Student: Which surface of this cysteine-rich CPCC domain-containing protein from Eubacteriales does the nanobody cover?

Target: MARCKCCQTRGFMIETDVNGLCSSCAPYYYLTLPDDLKELDKAIRALEHINNPEAAAGRIAMAEDILQRMQPYVDAGLVDLPMPWPELMRWLYEQKERWENEA

Starting nanobody: QVQLQESGGGLVQAGGSLRLSCAKSGRGFSIESMGWFRQAPGKEREFVAAINWSSGSTNYADSVKGRFTILRDKGMNTAYLQMNSLEPEDTAVYYCAAGLFNLRTRRIEIFWGQGTQVTVSS

Predicted starting complex, target first:
Amino acid sequence: MARCKCCQTRGFMIETDVNGLCSSCAPYYYLTLPDDLKELDKAIRALEHINNPEAAAGRIAMAEDILQRMQPYVDAGLVDLPMPWPELMRWLYEQKERWENEA
Amino acid sequence: QVQLQESGGGLVQAGGSLRLSCAKSGRGFSIESMGWFRQAPGKEREFVAAINWSSGSTNYADSVKGRFTILRDKGMNTAYLQMNSLEPEDTAVYYCAAGLFNLRTRRIEIFWGQGTQVTVSS
Repeated sequence: MARCKCCQTRGFMIETDVNGLCSSCAPYYYLTLPDDLKELDKAIRALEHINNPEAAAGRIAMAEDILQRMQPYVDAGLVDLPMPWPELMRWLYEQKERWENEA
Repeated sequence: QVQLQESGGGLVQAGGSLRLSCAKSGRGFSIESMGWFRQAPGKEREFVAAINWSSGSTNYADSVKGRFTILRDKGMNTAYLQMNSLEPEDTAVYYCAAGLFNLRTRRIEIFWGQGTQVTVSS
């Protein structure tokens, strides 16, 4: 009996690929996630040097949206993040607090 | 409406070659990536190859590395899968898939072609 590492769906009729992904979860991983990783990295680097609240808010929102989509794949051990997930989430929370307090 | 139009399948002898095409049409979406999946009888669909639209970076399943090449023509909104040194185990329905960015909702959506049969005889 196979179980998808990402969505946890299991059963005798469920097949997974070499990375443990079912046919419903595989397309994002192979087609979109590489771009999302590049955009996430760019947003993180931009936030380190940004001093404009509107631009910071946009970068933070984009990073959060990407992380929400990729979280199940990170949990499955399939994603190399710029930093460990707990550290990244803490860092983003600190960015949100910094810029919200200036508004 | 967005469509992915596939062509290029057919019957070929082992050791032969085929080239698949997948053209995106329709407004309101931009291409982020394109690729192929395949499904053999009695098996689930598996990843074959993908190409990042802006960078041209490629990714291949281990089973096809060195034999298949994915290419893009940005001007024609078309991806190609060059399949060389075909083996009977490559027999499957090949489905084009694309990650398309919805310009209105600003979300990426996955679209699928209708599939094309590739049969490799020994």

Tutor: Mainly a helical patch: the target's P27, Y30 and L31, with acidic D35 nearby. Numbering runs sequentially along each chain, not by an antibody scheme. All structures and binding effects here are computed, not measured.

Student: The first round makes N52->K in the binder's CDR2. Is predicted binding stronger or weaker?

Tutor: Weaker. N52 hydrogen-bonds to target D35. Lysine offers a complementary charge but is longer, and the variant has no reliable placement. The starting design remains the running best.

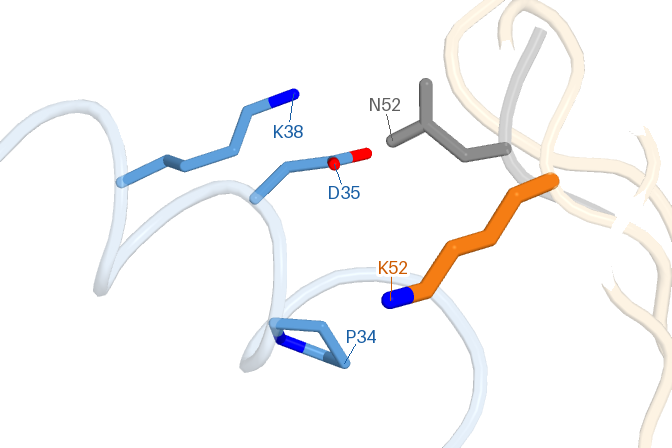
N52->K near target P34, D35 and K38, with old side chains gray, new ones orange and target residues blue. Each close-up shows one of several predicted models, with close polar atoms joined by dashes; the text counts only contacts that most of the models share.

Student: How does G35->E in CDR1, with A50->G in CDR2, look for binding?

Tutor: Poor; predicted binding deteriorates. Both binder residues graze target L31, and A50 also grazes Y30. The pose becomes uncertain. Adding charge or removing a methyl beside that nonpolar surface could each be responsible.

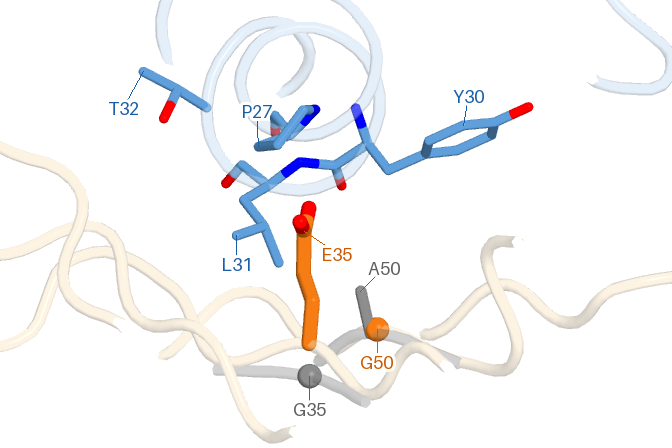
G35->E and A50->G, overlaid on the earlier pose, near target P27, Y30, L31 and T32.

Student: If I introduce A97->V and I110->S in CDR3, does binding go down?

Tutor: No, it is predicted to go up. A97 only brushes target L31, whereas valine packs against P27 and L31, plausibly filling space. Serine keeps isoleucine's contact with P27 but gives up L31. Elsewhere, binder R45 gains a hydrogen bond to target L21's backbone, while binder S33 loses one to L31's. Neither substitution can take sole credit; both enter the running best.

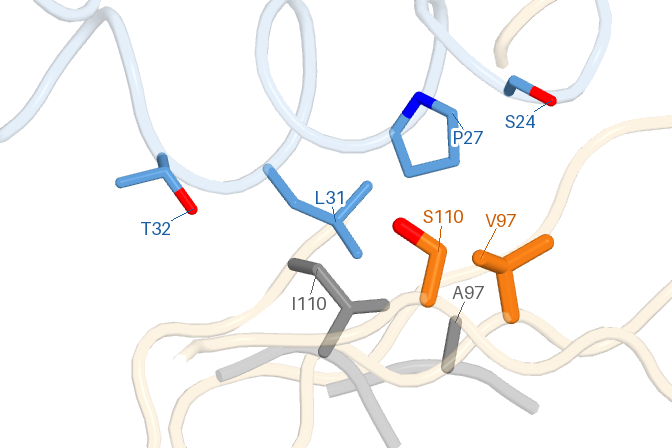
A97->V and I110->S near target S24, P27, L31 and T32.

Student: Would skipping N52->L with CDR3's G99->N mean missing a better binder?

Tutor: No, predicted binding declines sharply, with no dependable pose. Leucine cannot make N52's hydrogen bond to target D35, and asparagine brings a polar group where glycine skims target L31. Either could hurt.

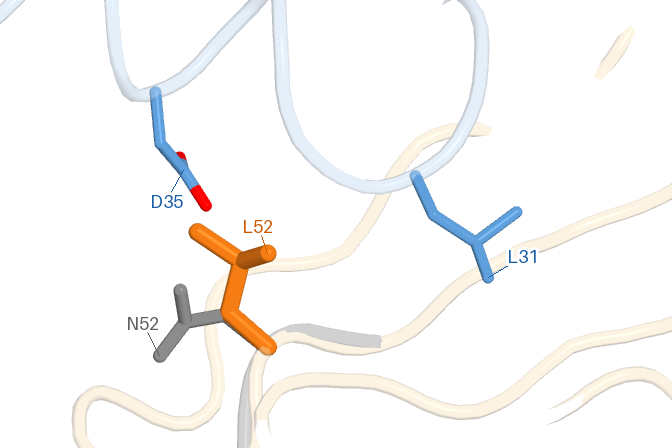
N52->L, overlaid on the earlier pose, near target L31 and D35.

Student: If the binder carried S57->A and N59->L in CDR2, would binding strengthen?

Tutor: No, it is expected to weaken greatly. S57 lightly touches target D35 and K38, and N59 target Y30 and P34. Both positions lose polar groups and the pose becomes doubtful, but such faint contacts hardly explain the drop.

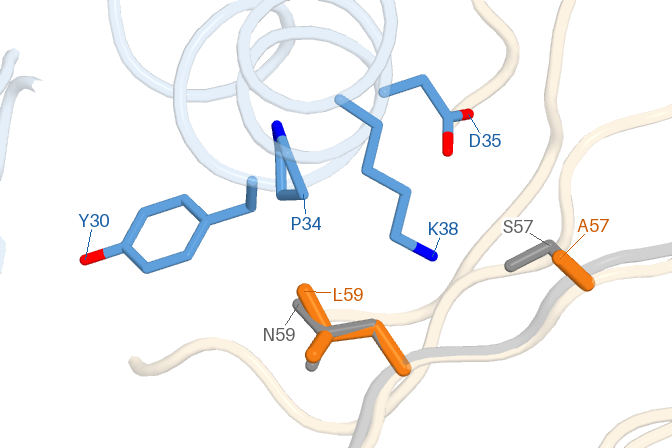
S57->A and N59->L, overlaid on the earlier pose, near target Y30, P34, D35 and K38.

Student: Would S33->W in CDR1 be worth keeping?

Tutor: No, modelled binding falls steeply. Serine rests against target L31; with tryptophan, no convincing complex emerges. Its broad, rigid ring may not fit there.

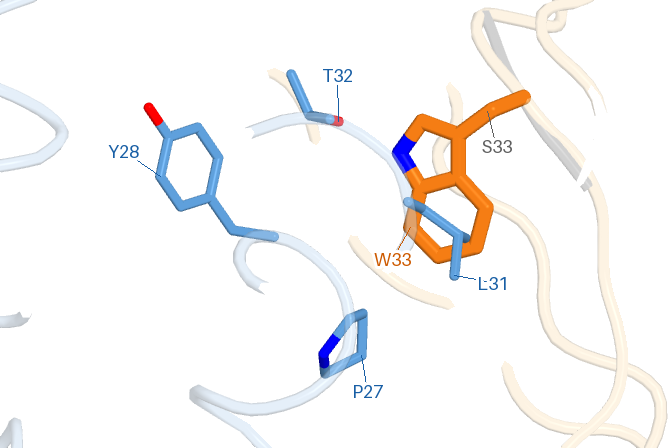
S33->W, overlaid on the earlier pose, near target P27, Y28, L31 and T32.

Student: Stronger or weaker for S57->K with G99->D?

Tutor: Much weaker, by prediction, and the placement is unresolved. Lysine goes where serine sits near both target D35 and K38, and aspartate where glycine borders nonpolar L31. Either charge might be unwelcome.

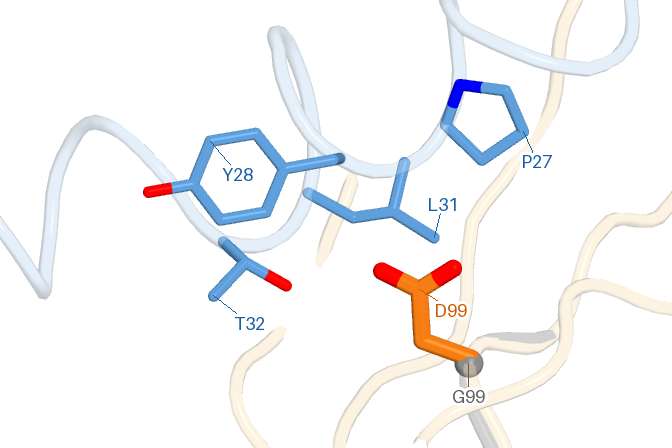
G99->D, overlaid on the earlier pose, near target P27, Y28, L31 and T32.

Student: How does N52->Y with S110->V look?

Tutor: Poor; computed binding deteriorates. A large ring replaces the amide bonded to target D35, and a branched nonpolar group replaces the serine against P27. Without a trustworthy pose, the cause stays open.

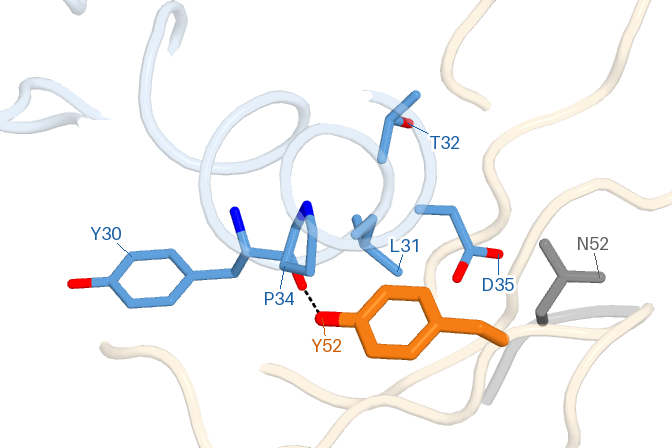
N52->Y near target Y30, L31, T32, P34 and D35.

Student: With S110->K alone, does binding go down?

Tutor: Yes, the prediction drops heavily and the docking becomes uncertain. Serine packs on target P27, whose nonpolar ring probably suits a long, charged neighbor badly.

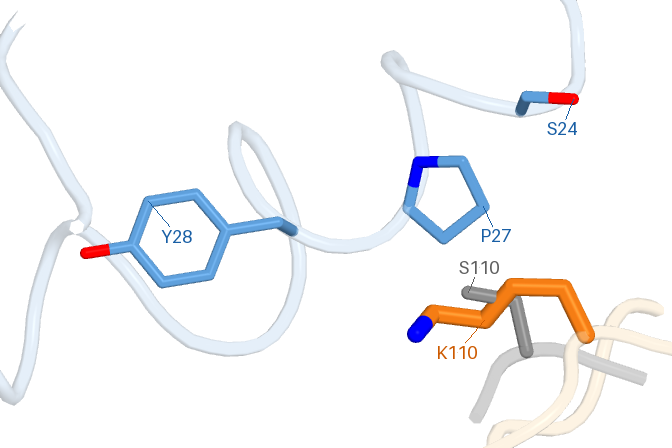
S110->K near target S24, P27 and Y28.

Student: I'm tempted to drop S57->K with S110->I. Would I miss a better binder?

Tutor: No, predicted binding is far weaker, with no settled pose. This restores the original isoleucine, which once packed on target P27 and L31. S57->K appears in both this and an earlier steep loss, but never alone, so it is only a suspect.

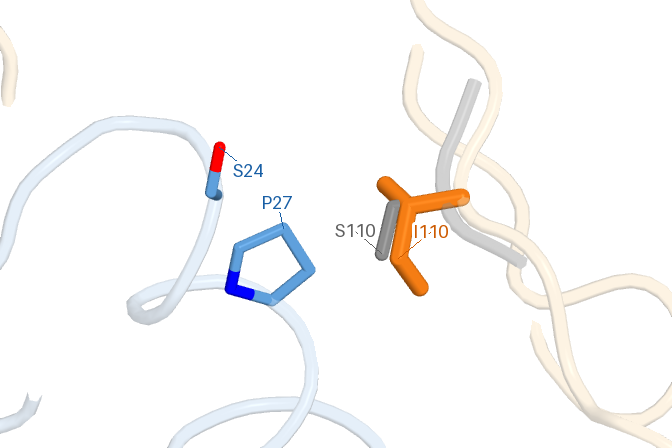
S110->I near target S24 and P27.

Student: Would S33->T strengthen binding?

Tutor: No, it is expected to stay about the same. Threonine packs on target L31 as serine does, its extra methyl adding no new partner. The running best keeps serine.

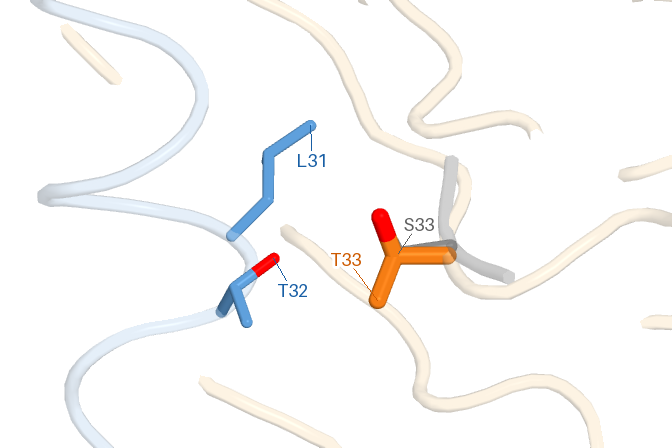
S33->T near target L31 and T32.

Student: Would S33->R be worth keeping?

Tutor: Yes, predicted binding improves. Arginine keeps the packing on target L31, adds T32, hydrogen-bonds to L31's backbone and forms a salt bridge with D35. Unlike tryptophan, it is slender and flexible, which probably lets it lie along the helix and deliver its charge. R33 joins the running best.

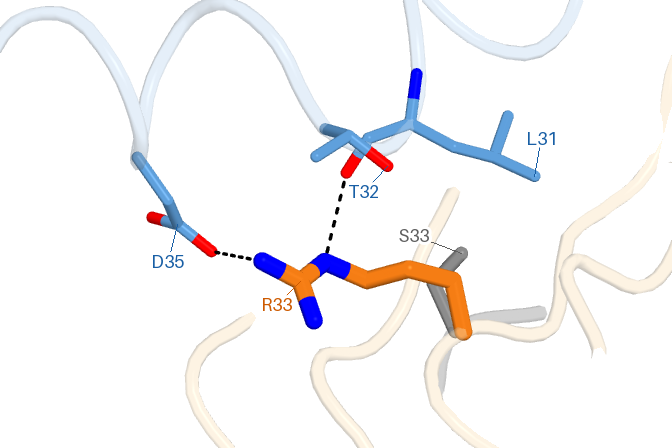
S33->R near target L31, T32 and D35.

Student: On that background, is N52->K stronger or weaker?

Tutor: Far weaker in the prediction. Asparagine's hydrogen bond to target D35 gives way to a glancing contact, although binder R33 gains a hydrogen bond to target T32. Lysine loses on both backgrounds, suggesting that geometry matters more than charge here.

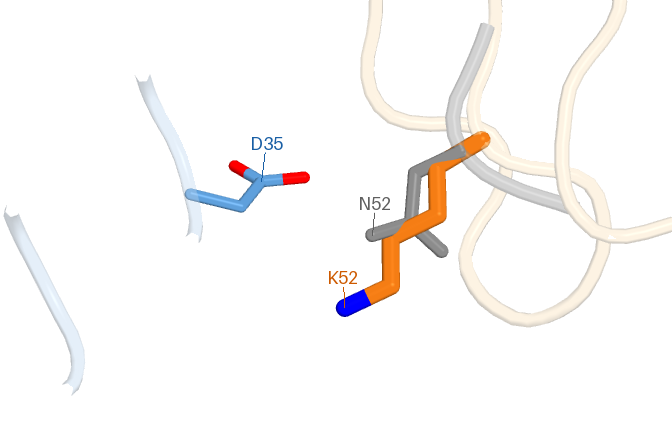
N52->K beside target D35.

Student: How does N52->Y with G99->A look?

Tutor: Very poor; modelled binding deteriorates greatly. Tyrosine packs on target D35 and hydrogen-bonds to its backbone, replacing asparagine's bond. Alanine merely brushes target L31 and T32, little more than glycine does. Losing N52 may be the cost, but this pair cannot establish that.

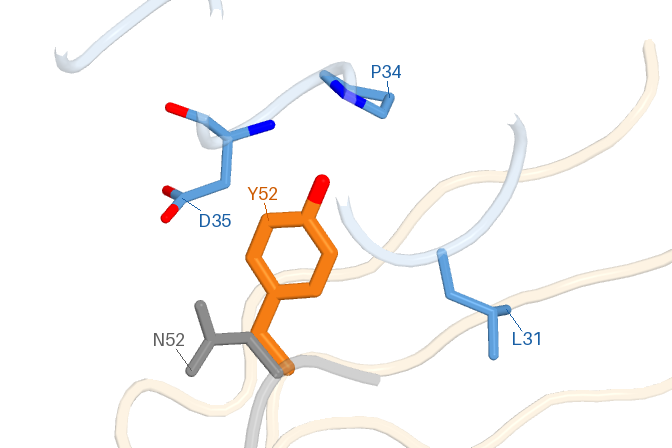
N52->Y near target L31, P34 and D35.

Student: If I introduce G99->V and S110->G, does binding go down?

Tutor: Yes, it is predicted to drop. Valine packs on target P27 and L31, while residue 110 trades P27 for a backbone-to-backbone hydrogen bond with target S24. The pose shifts, and binder framework residues F37, E44 and R45 lose packing on target A26, D17 and S23, respectively. Those losses may outweigh the gains.

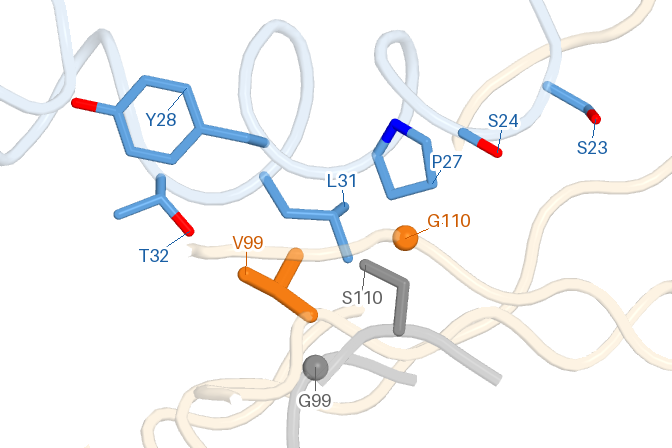
G99->V and S110->G near target S23, S24, P27, Y28, L31 and T32.

Student: Would dropping M34->V in CDR1 with G99->L mean missing a better binder?

Tutor: Yes, keep them; predicted binding improves. Leucine turns glycine's faint touch into packing on target P27 and L31. V34 just reaches L31, where methionine has no steady contact, and binder R33 gains packing on target D35. Nonpolar coverage plausibly helps, though neither substitution is isolated, and valine at 99 reaches the same residues in a losing pair. Both are carried forward.

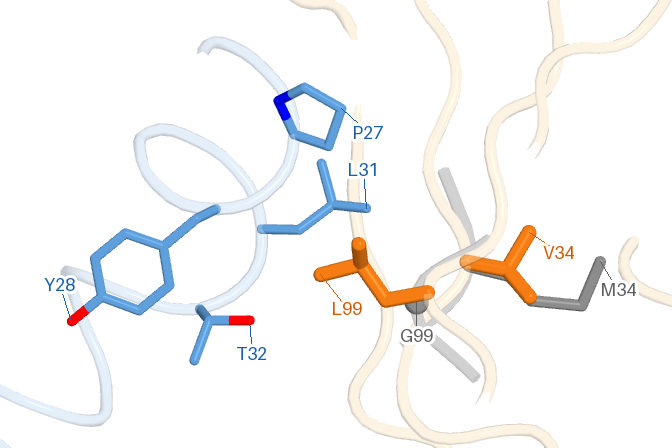
G99->L and M34->V near target P27, Y28, L31 and T32.

Student: Which design is best overall?

Tutor: This last one, carrying S33->R, M34->V, A97->V, G99->L and I110->S. Its predicted binding is far better than the starting design's, with moderate confidence in the interface.

Final nanobody: QVQLQESGGGLVQAGGSLRLSCAKSGRGFSIERVGWFRQAPGKEREFVAAINWSSGSTNYADSVKGRFTILRDKGMNTAYLQMNSLEPEDTAVYYCVALLFNLRTRRIESFWGQGTQVTVSS

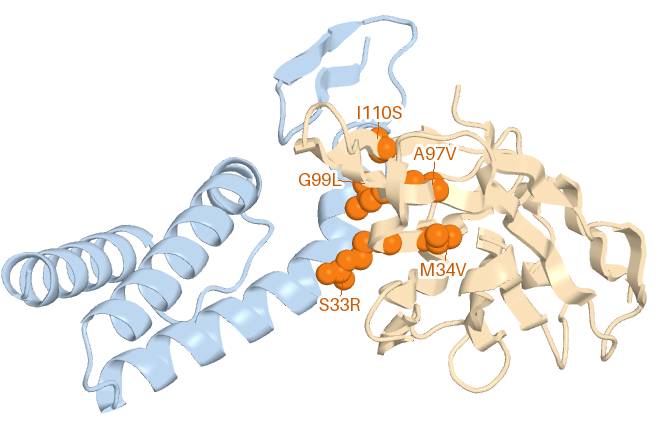
The final complex, target pale blue and binder pale orange, with changed side chains as orange spheres.

Student: What does this target want from a binder?

Tutor: The predictions favor nonpolar cover over the target's P27, Y30 and L31, supplied by binder V97, L99 and A50 and framework F37, F47 and W112. For target D35, they favor a long, flexible positive side chain at binder position 33 and a short amide at 52. Small S110 suits the edge of target P27, while binder R45 and W112 hydrogen-bond to the target backbone at L21 and S23.

They disfavor tryptophan at binder position 33 and lysine at 52 or 110. Less certainly, because the evidence comes from pairs, they argue against other replacements for binder N52 or S110, polar groups at 99, and disturbing the binder's G35, A50, S57 or N59.